Side-chain swaps in a minibinder against a phage tail protein

A glutamate on one strand of the target, a phage tail protein from Bacteroidota, stood out in the starting complex for the cluster of binder arginines gathered around it. The binder was a 94-residue helical miniprotein. All structures and outcomes here were computed predictions of the interface, unsupported by experiment.

Target sequence, possibly one domain of the protein: MTSKRYYISLDDKIIGTTELEKADAPMGIVFGQIQFNDIIFGYDFFKKYCLENIIELADSYPEDKFISTRTIEKLKVINEKGIEIKSKGNQVSGMDGDEFEITLEGVAYPFFEEEFPHHVTAYNDQFKESE

Starting binder: SRRRARRLAHFVRRLRERFARVAAEEGFEPLAEYLASRDPEDFDPEALLRFVEREYSPEQQERFRRRFGTSFQRLAEAAEALRAEREAERRAAR

Modelled complex:
């Protein structure tokens, strides 16, 4: 199975992509590295965006240009078929000069298993002790 | 590096926060309170398992393993990675 690409939309504009290559399947969590489509997206952008939209930050360390957001309601992650990955919340985190990461929390079943069968398989493989 | 340690510390705090929140939602309030009382960046997986063994029935312990086993393991691994990164940082600062 080839890796999938997901589009990250903010205020109905695509700002980048991710593969959502990591997961905690029992918790309904997927996350992965962001490939931003413009160099403007980073610490200063998200700090300003969250301030202007009254979104709390989970962390901010200006000395490192590290930021972590709380849920951004206008941020959506969309699969290649145009279907939104619905979740209870999201988080953008990272720092300038390093990687940024997107997390989706509370992705419900059965959608999680339908969209991310490889993550479910990887989780189940951890428990193949009787085989 | 200090920057990698910053990222790992955030990841550890994040995982602990999620773990405690879900624990409270699932009726594991003593566990949620235990997690909240500890330094989020100094996670001790063996101490947490001893707490669960003391505080909960065998049935509840099985529910803990099914519900939180992956989260527990990820938090333990992240905390170990953070400790290792801080040790490497100390040696480099010499």
């Amino acid at each position: 199975m080839t890796s999938k690409r997901y589009y990250i939309s903010l205020d109905d504009k695509i700002i980048g992509t991710t593969e959502l290559e990591k997961a905690d399947a029992p918790m309904g969590i997927v996350f992965g590295q962001i490939q931003f489509n413009d160099i403007i997206f980073g610490y200063d952008f998200f700090k300003k965006y969250c301030l202007e939209n009254i979104i709390e930050l989970a962390d901010s360390y200006p000395e490192d240009k590290f930021i972590s957001t709380r849920t951004i309601e206008k941020l959506k992650v969309i699969n290649e078929k145009g279907i939104e990955i619905k979740s209870k919340g999201n988080q953008v985190s990272g720092m300038d000069g390093d990687e940024f990461e997107i997390t989706l929390e509370g992705v419900a079943y059965p959608f999680f298993e339908e969209e991310f069968p490889h993550h479910v398989t990887a989780y189940n493989d951890q428990f193949k002790e009787s085989e | 590096s200090r920057r990698r340690a910053r990222r790992l510390a955030h990841f550890v705090r994040r995982l602990r926060e999620r773990f405690a929140r879900v624990a409270a939602e699932e009726g594991f309030e003593p566990l949620a309170e235990y997690l909240a009382s500890r330094d989020p960046e100094d996670f001790d997986p063996e101490a947490l398992l001893r707490f669960v063994e003391r505080e909960y029935s065998p049935e509840q312990q099985e529910r803990f393993r099914r519900r939180f086993g992956t989260s527990f393991q990820r938090l333990a691994e992240a905390a170990e990675a953070l400790r290792a990164e801080r040790e490497a940082e100390r040696r480099a600062a010499r």

The binder's arginine-rich helix 1 lay across acidic target residues, including that glutamate, Glu105, and hydrophobic ones such as Met27 and Phe66. Helix 4 met the target's Ala23, Asp24 and Tyr123. Each candidate was made from, and compared with, the best design so far, called the template.

Candidate 1. Gly69Val added a side chain in helix 4, where glycine had made no lasting contact with the target. Predicted affinity held level, and the template stayed. The valine rested against the target's Tyr123, and binder Arg67 reached target Pro26, but this extra packing brought no evident benefit.

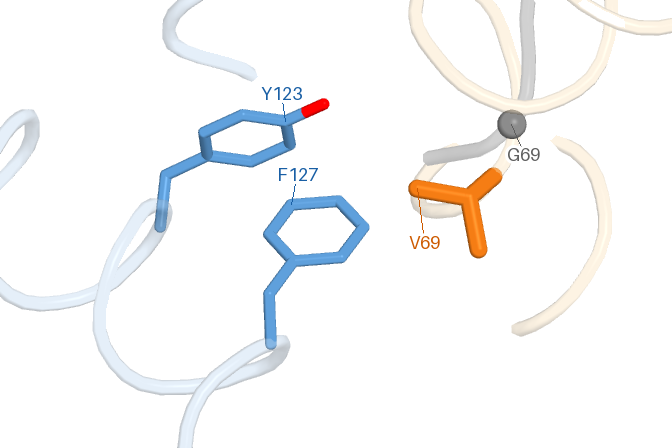
Gly69Val beside target Tyr123 and Phe127, with the old side chain gray, the new one orange and target residues blue. These views use one predicted model apiece and draw its polar contacts as dashes; the text goes by what most predictions agree on, which may be fewer bonds.

Candidate 2. Arg74Gln replaced a helix 4 arginine that hydrogen-bonded to the backbone of target Ala23. Predicted affinity rose, and this candidate became the template. Glutamine kept the bond, although binder Thr70 lost its packing against target Tyr123. A backbone hydrogen bond needs no charge, so the shorter, neutral side chain may have done the same job at less cost.

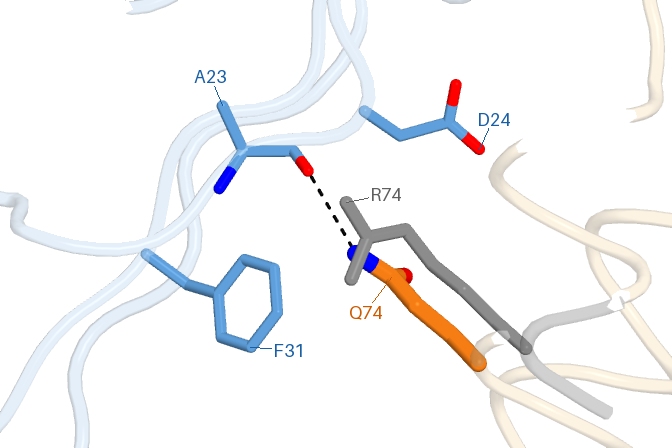
Arg74Gln with target Ala23, Asp24 and Phe31.

Candidate 3. Gly69Val was repeated, now alongside Gln74, at a glycine that still lacked a steady partner. Predicted affinity rose, and the swap was carried forward. Valine packed against the target's Tyr123 and Phe127, and the binder shifted: its Arg3 gained salt bridges to target Asp96 and Glu99, while its Arg6 lost one to Glu63. Hydrophobic contact with the aromatic rings probably helped, though the benefit apparently depended on the residue at binder position 74.

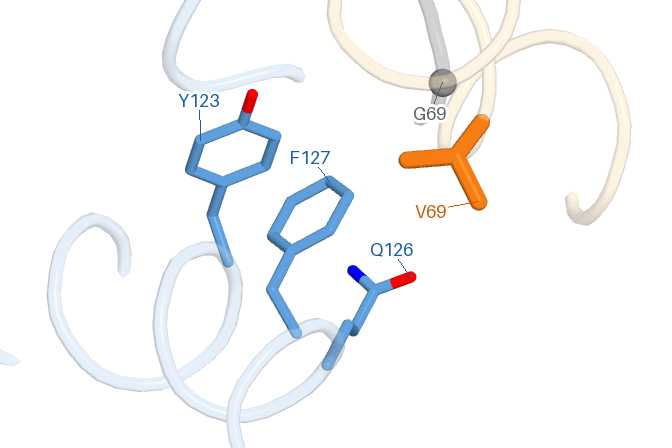
Gly69Val with target Tyr123, Gln126 and Phe127.

Candidate 4. Phe68Tyr added a hydroxyl to a helix 4 ring that lay against target Met27. Predicted affinity was essentially unchanged, and the swap was not kept. Tyrosine packed against the same methionine, and binder Arg67 gained a hydrogen bond to the backbone of target Pro26. Either ring seemed able to serve here.

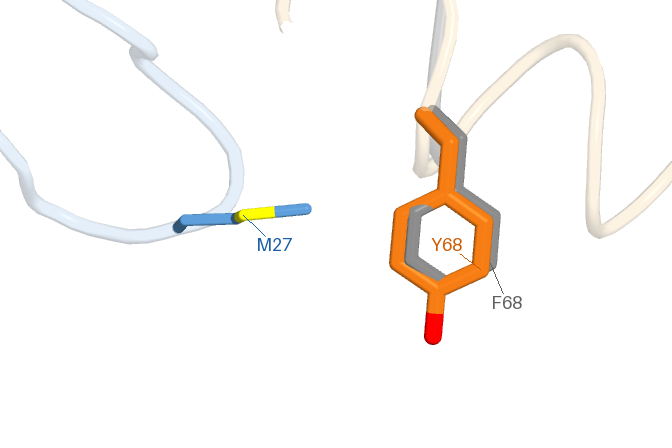
Phe68Tyr beside target Met27.

Candidate 5. Arg18Glu reversed the charge of a helix 1 residue that packed against the target's Ile29 and Phe31. Predicted affinity fell sharply. Glutamate kept the Ile29 contact but lost Phe31 and sat close to target Glu105, while binder His10 lost its hydrogen bond to target Asp64. Repulsion between the neighbouring carboxylates was a likely contributor.

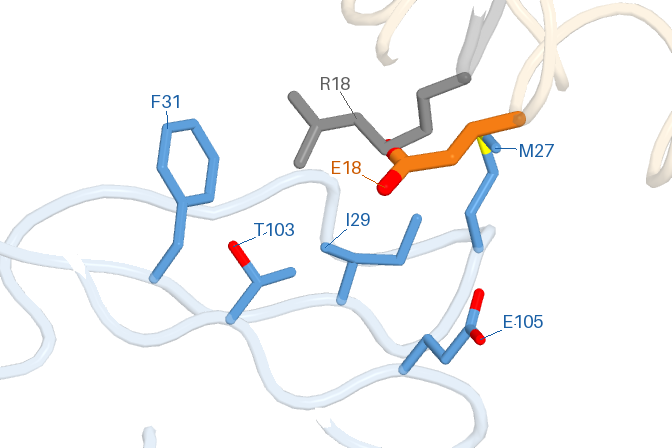
Arg18Glu among target Met27, Ile29, Phe31, Thr103 and Glu105.

Candidate 6. Thr70Tyr put a large ring in helix 4, where threonine had touched target Asp24. A steep fall in predicted affinity followed. Tyrosine reached the target's Ala23, Asp24, Tyr123 and Gln126, but binder Phe68 came away from target Met27 and binder Arg3 lost its bridge to target Glu99. The bulk may have made its own contacts at the expense of the wider fit.

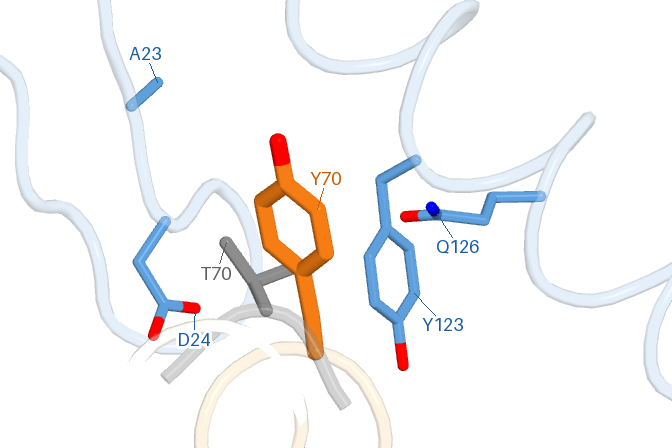
Thr70Tyr with target Ala23, Asp24, Tyr123 and Gln126.

Candidate 7. His10Leu replaced a helix 1 histidine that lay against the target's Tyr61 and Phe66 and hydrogen-bonded to its Asp64. Predicted affinity fell far below the template's. Leucine preserved the packing on the rings but could not form the hydrogen bond, which suggested that this spot called for a polar group as well as a packing surface.

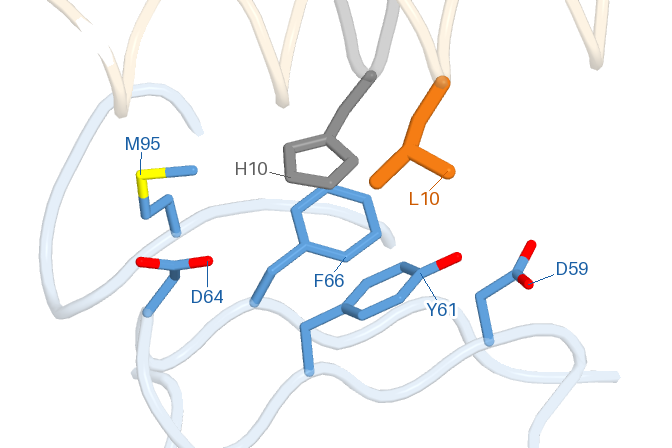
His10Leu with target Asp59, Tyr61, Asp64, Phe66 and Met95.

Candidate 8. Arg18Phe substituted an aromatic ring for the arginine lying on target Ile29 and Phe31. The fall in predicted affinity was large. Phenylalanine touched the target's Met27, Ile29 and Glu105, while binder His10 lost its contacts with target Tyr61 and Asp64. Hydrophobic packing apparently could not replace a long, positive side chain near an acidic residue.

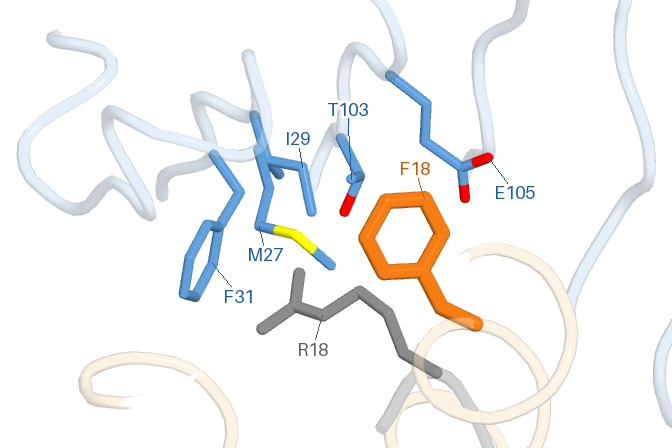
Arg18Phe among target Met27, Ile29, Phe31, Thr103 and Glu105.

Candidate 9. Arg7Ala, Val22Lys and Glu26Asp were made together in helix 1. Arg7 had packed against and formed a salt bridge with target Glu99, while Val22 and Glu26 had both rested on target Met27. Predicted affinity rose, and all three swaps entered the template. Lysine kept the Met27 packing and added a salt bridge to target Glu105, whereas alanine only grazed target Met95 and aspartate hardly reached Met27. Binder Arg67 also gained a hydrogen bond to the backbone of target Pro26. The new bridge was a plausible contributor, but no swap was tested alone.

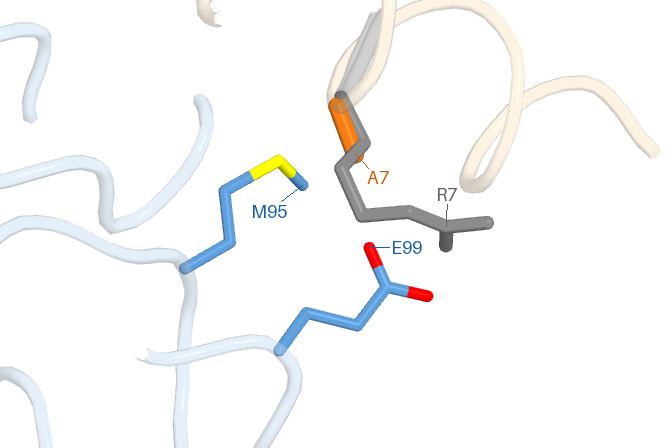
Arg7Ala with target Met95 and Glu99.

Candidate 10. Ala24Arg introduced a long, charged side chain at a helix 1 position with no regular target contact. Predicted affinity fell steeply. The arginine found no steady partner either, and binder Lys22 lost its bridge to target Glu105. The effect may have been indirect, since contacts at the swapped position did not explain it.

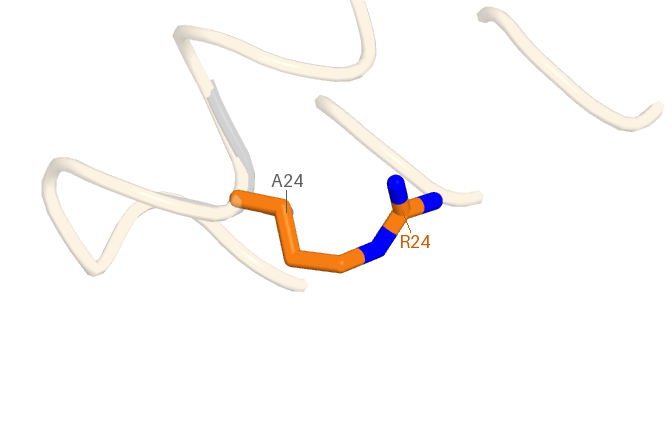
Ala24Arg, with no target residue near enough to be drawn.

Candidate 11. Arg67Trp replaced a helix 4 arginine that hydrogen-bonded to the backbone of target Pro26 and leaned on the adjacent Met27. Predicted affinity fell. Tryptophan packed against Pro26 but kept neither original interaction, and the bridge from binder Lys22 to target Glu105 disappeared. Contact between ring and proline probably did not repay those losses.

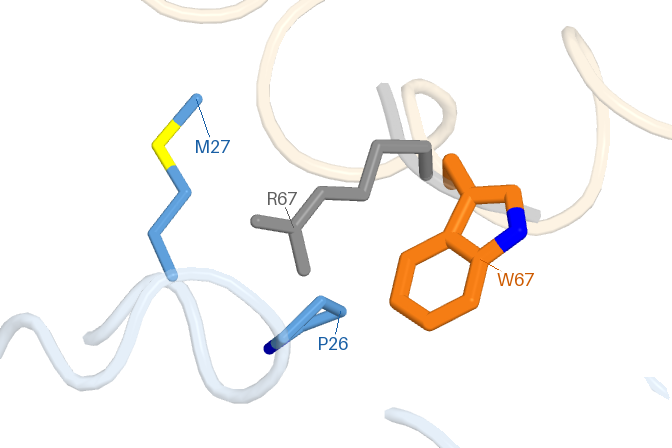
Arg67Trp beside target Pro26 and Met27.

Candidate 12. His10Leu, Arg14Asn and Gln74Trp altered both contacting helices. The histidine had engaged target Tyr61, Asp64 and Phe66; the arginine had hydrogen-bonded to target Ser93 and paired with Glu101; the glutamine had met the target's Ala23 backbone and Phe31. Together the swaps brought a large fall in predicted affinity. Leucine lost the Asp64 bond, asparagine bonded only to target Gln91, and tryptophan kept the glutamine's contacts while adding target Lys22. Lost polar contacts in helix 1 were a likely cause, consistent with candidate 7, but the tryptophan's effect could not be separated.

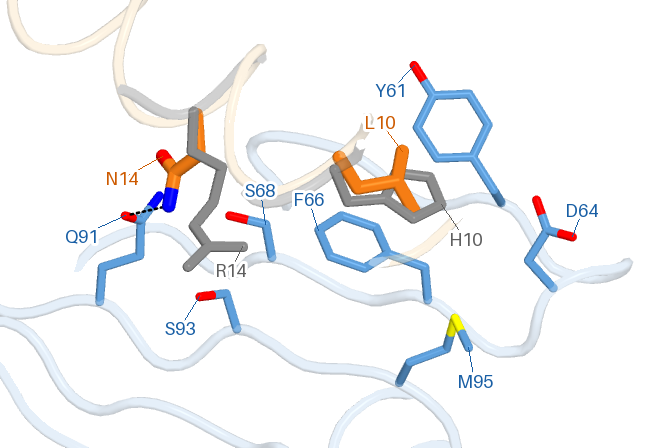
Arg14Asn and His10Leu with target Tyr61, Asp64, Phe66, Ser68, Gln91, Ser93 and Met95.

Candidate 13. Arg18Gln neutralized an arginine that, in this template, packed against target Ile29 and formed a salt bridge with Glu105. Predicted affinity fell a long way. Glutamine merely brushed the target's Ile29, Gln91, Thr103 and Glu105, and binder Lys22 also lost its bridge. With acidic, aromatic and neutral polar replacements all faring poorly, the position appeared to need arginine's reach and positive charge.

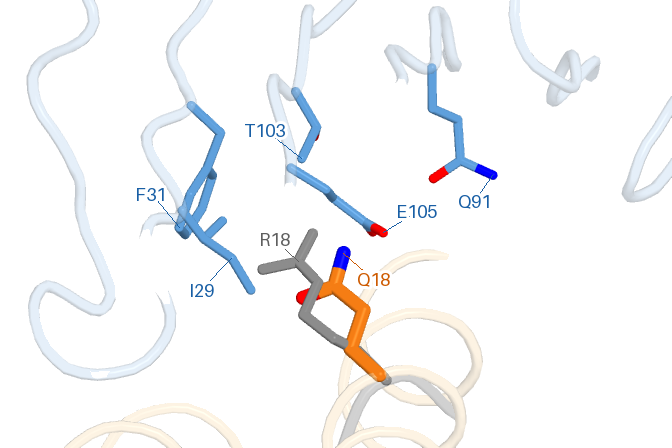
Arg18Gln with target Ile29, Phe31, Gln91, Thr103 and Glu105.

Candidate 14. Ala7Arg in helix 1 was combined with Val69Leu and Gln73Glu in helix 4. The alanine had grazed target Met95, the valine had packed against target Gln126 and Phe127, and the glutamine had hydrogen-bonded to Gln126. Predicted affinity fell heavily. Arginine regained its bridge to target Glu99, and both helix 4 replacements kept their partners. Elsewhere, binder Arg6 left target Met95 and binder Lys22 lost its bridge to target Glu105. Those losses may have mattered, but the fall could not be assigned to any one swap.

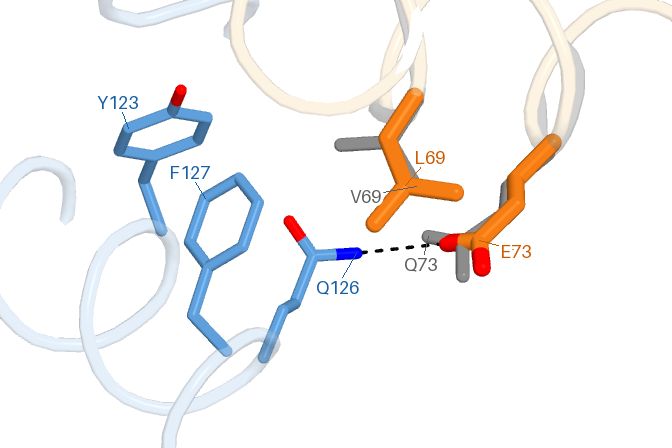
Val69Leu and Gln73Glu with target Tyr123, Gln126 and Phe127.

Candidate 15. Glu29Asp shortened a helix 2 side chain that had no persistent contact with the target. Predicted affinity fell sharply, and the binder could not be placed on the target with confidence, leaving no contacts to interpret. Aspartate favors helices less than glutamate does, so a disturbed binder fold was one possibility.

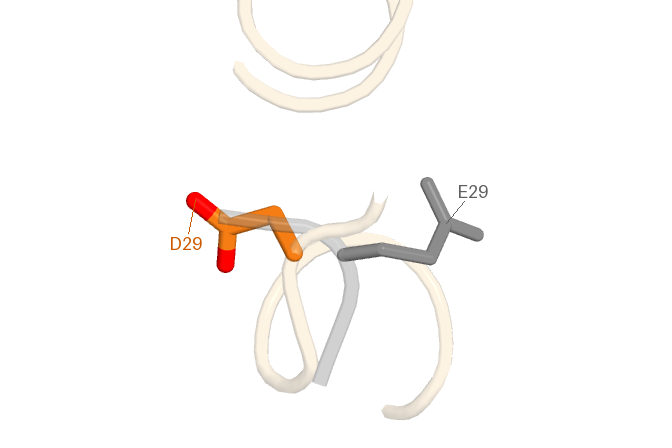
Glu29Asp, with no target residue within drawing range.

Candidate 16. Ser37Ala removed a hydroxyl from another helix 2 residue without a steady target partner. The result was a fall in predicted affinity. Alanine likewise made no lasting contact. Binder Glu17 came near the like-charged target Asp59, but the contacts offered no clear link between that change and the swap.

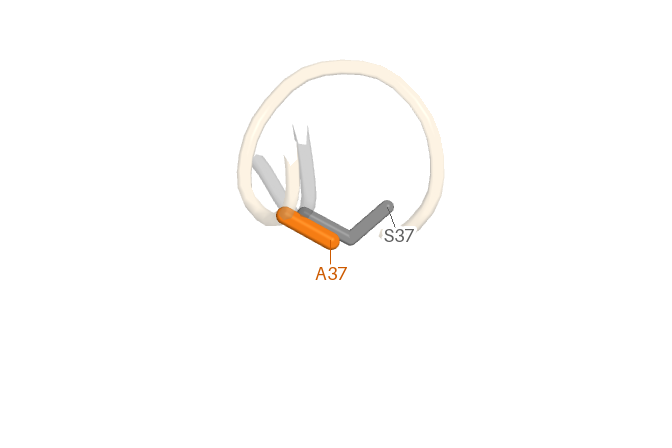
Ser37Ala, with no target residue close enough to show.

Candidate 17. Arg14Asn, now on its own, replaced the helix 1 arginine that packed against and hydrogen-bonded to target Ser93 and bridged to Glu101. Predicted affinity fell by a wide margin. Asparagine bonded to target Gln91 instead, the binder shifted, and its His10 lost contact with target Tyr61 and Asp64. The short, neutral side chain probably could not anchor the helix as arginine had.

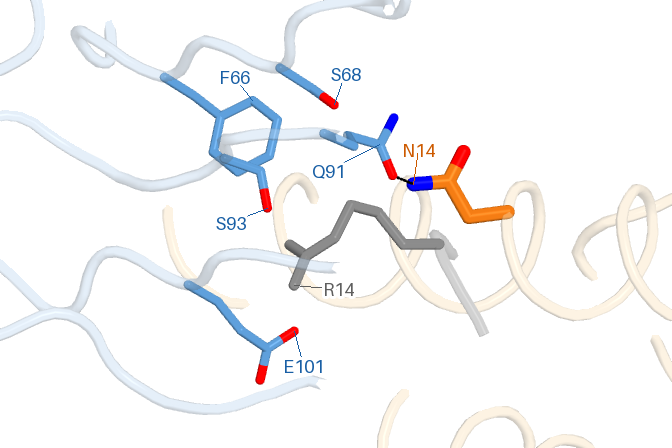
Arg14Asn with target Phe66, Ser68, Gln91, Ser93 and Glu101.

Candidate 18. Val69Glu placed a charge in helix 4, where valine had packed against target Gln126 and Phe127. Predicted affinity fell. Glutamate retained only the Phe127 contact, and binder Gln73 lost its hydrogen bond to Gln126. A carboxylate presumably suited this aromatic surface less well than a compact hydrophobic group.

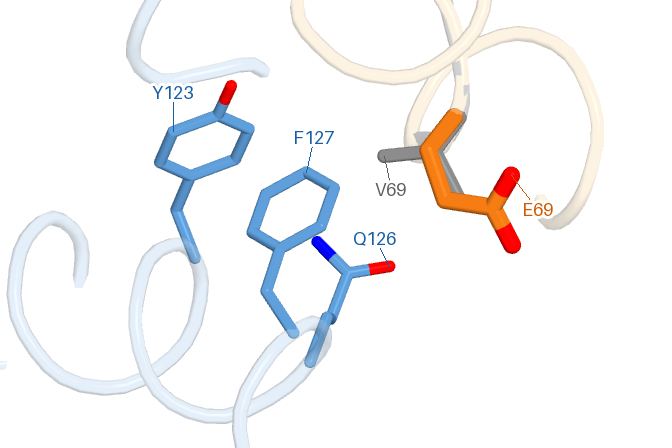
Val69Glu with target Tyr123, Gln126 and Phe127.

The best design overall was candidate 9, which carried Arg7Ala, Val22Lys, Glu26Asp, Gly69Val and Arg74Gln. Its predicted affinity was far above that of the starting binder, and its interface was modelled with confidence.

Final binder: SRRRARALAHFVRRLRERFARKAAEDGFEPLAEYLASRDPEDFDPEALLRFVEREYSPEQQERFRRRFVTSFQQLAEAAEALRAEREAERRAAR

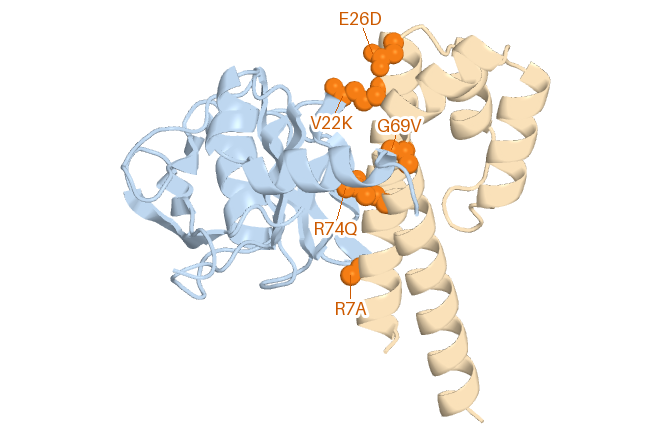
The whole final complex, with the target pale blue, the binder pale orange and the side chains that differ from the start as orange spheres.

The predictions favored long, positive side chains along binder helix 1 where it faced the target's acidic strands: Arg14 against target Ser93 and Glu101, and Arg18, Arg21 and Lys22 around target Glu105. At binder position 10 they preferred histidine, which combined packing on target Tyr61 and Phe66 with a hydrogen bond to Asp64. Not every salt bridge was needed, since the best design did without the one from position 7.

On helix 4, they favored arginine at 67 for the target's Pro26 and Met27, and accepted phenylalanine or tyrosine at 68. They also favored a compact hydrophobic valine at 69 against target Phe127, the small threonine at 70 beside target Asp24, and glutamine at 74 for the target's Ala23 backbone.

The predictions weighed against replacing binder Arg14 or Arg18 with uncharged residues, and against leucine at 10, an acid at 18 or 69, and a bulky ring at 67 or 70. Swaps at binder positions 24, 29 and 37 also lowered predicted affinity, so lacking a target contact did not make a position free to change.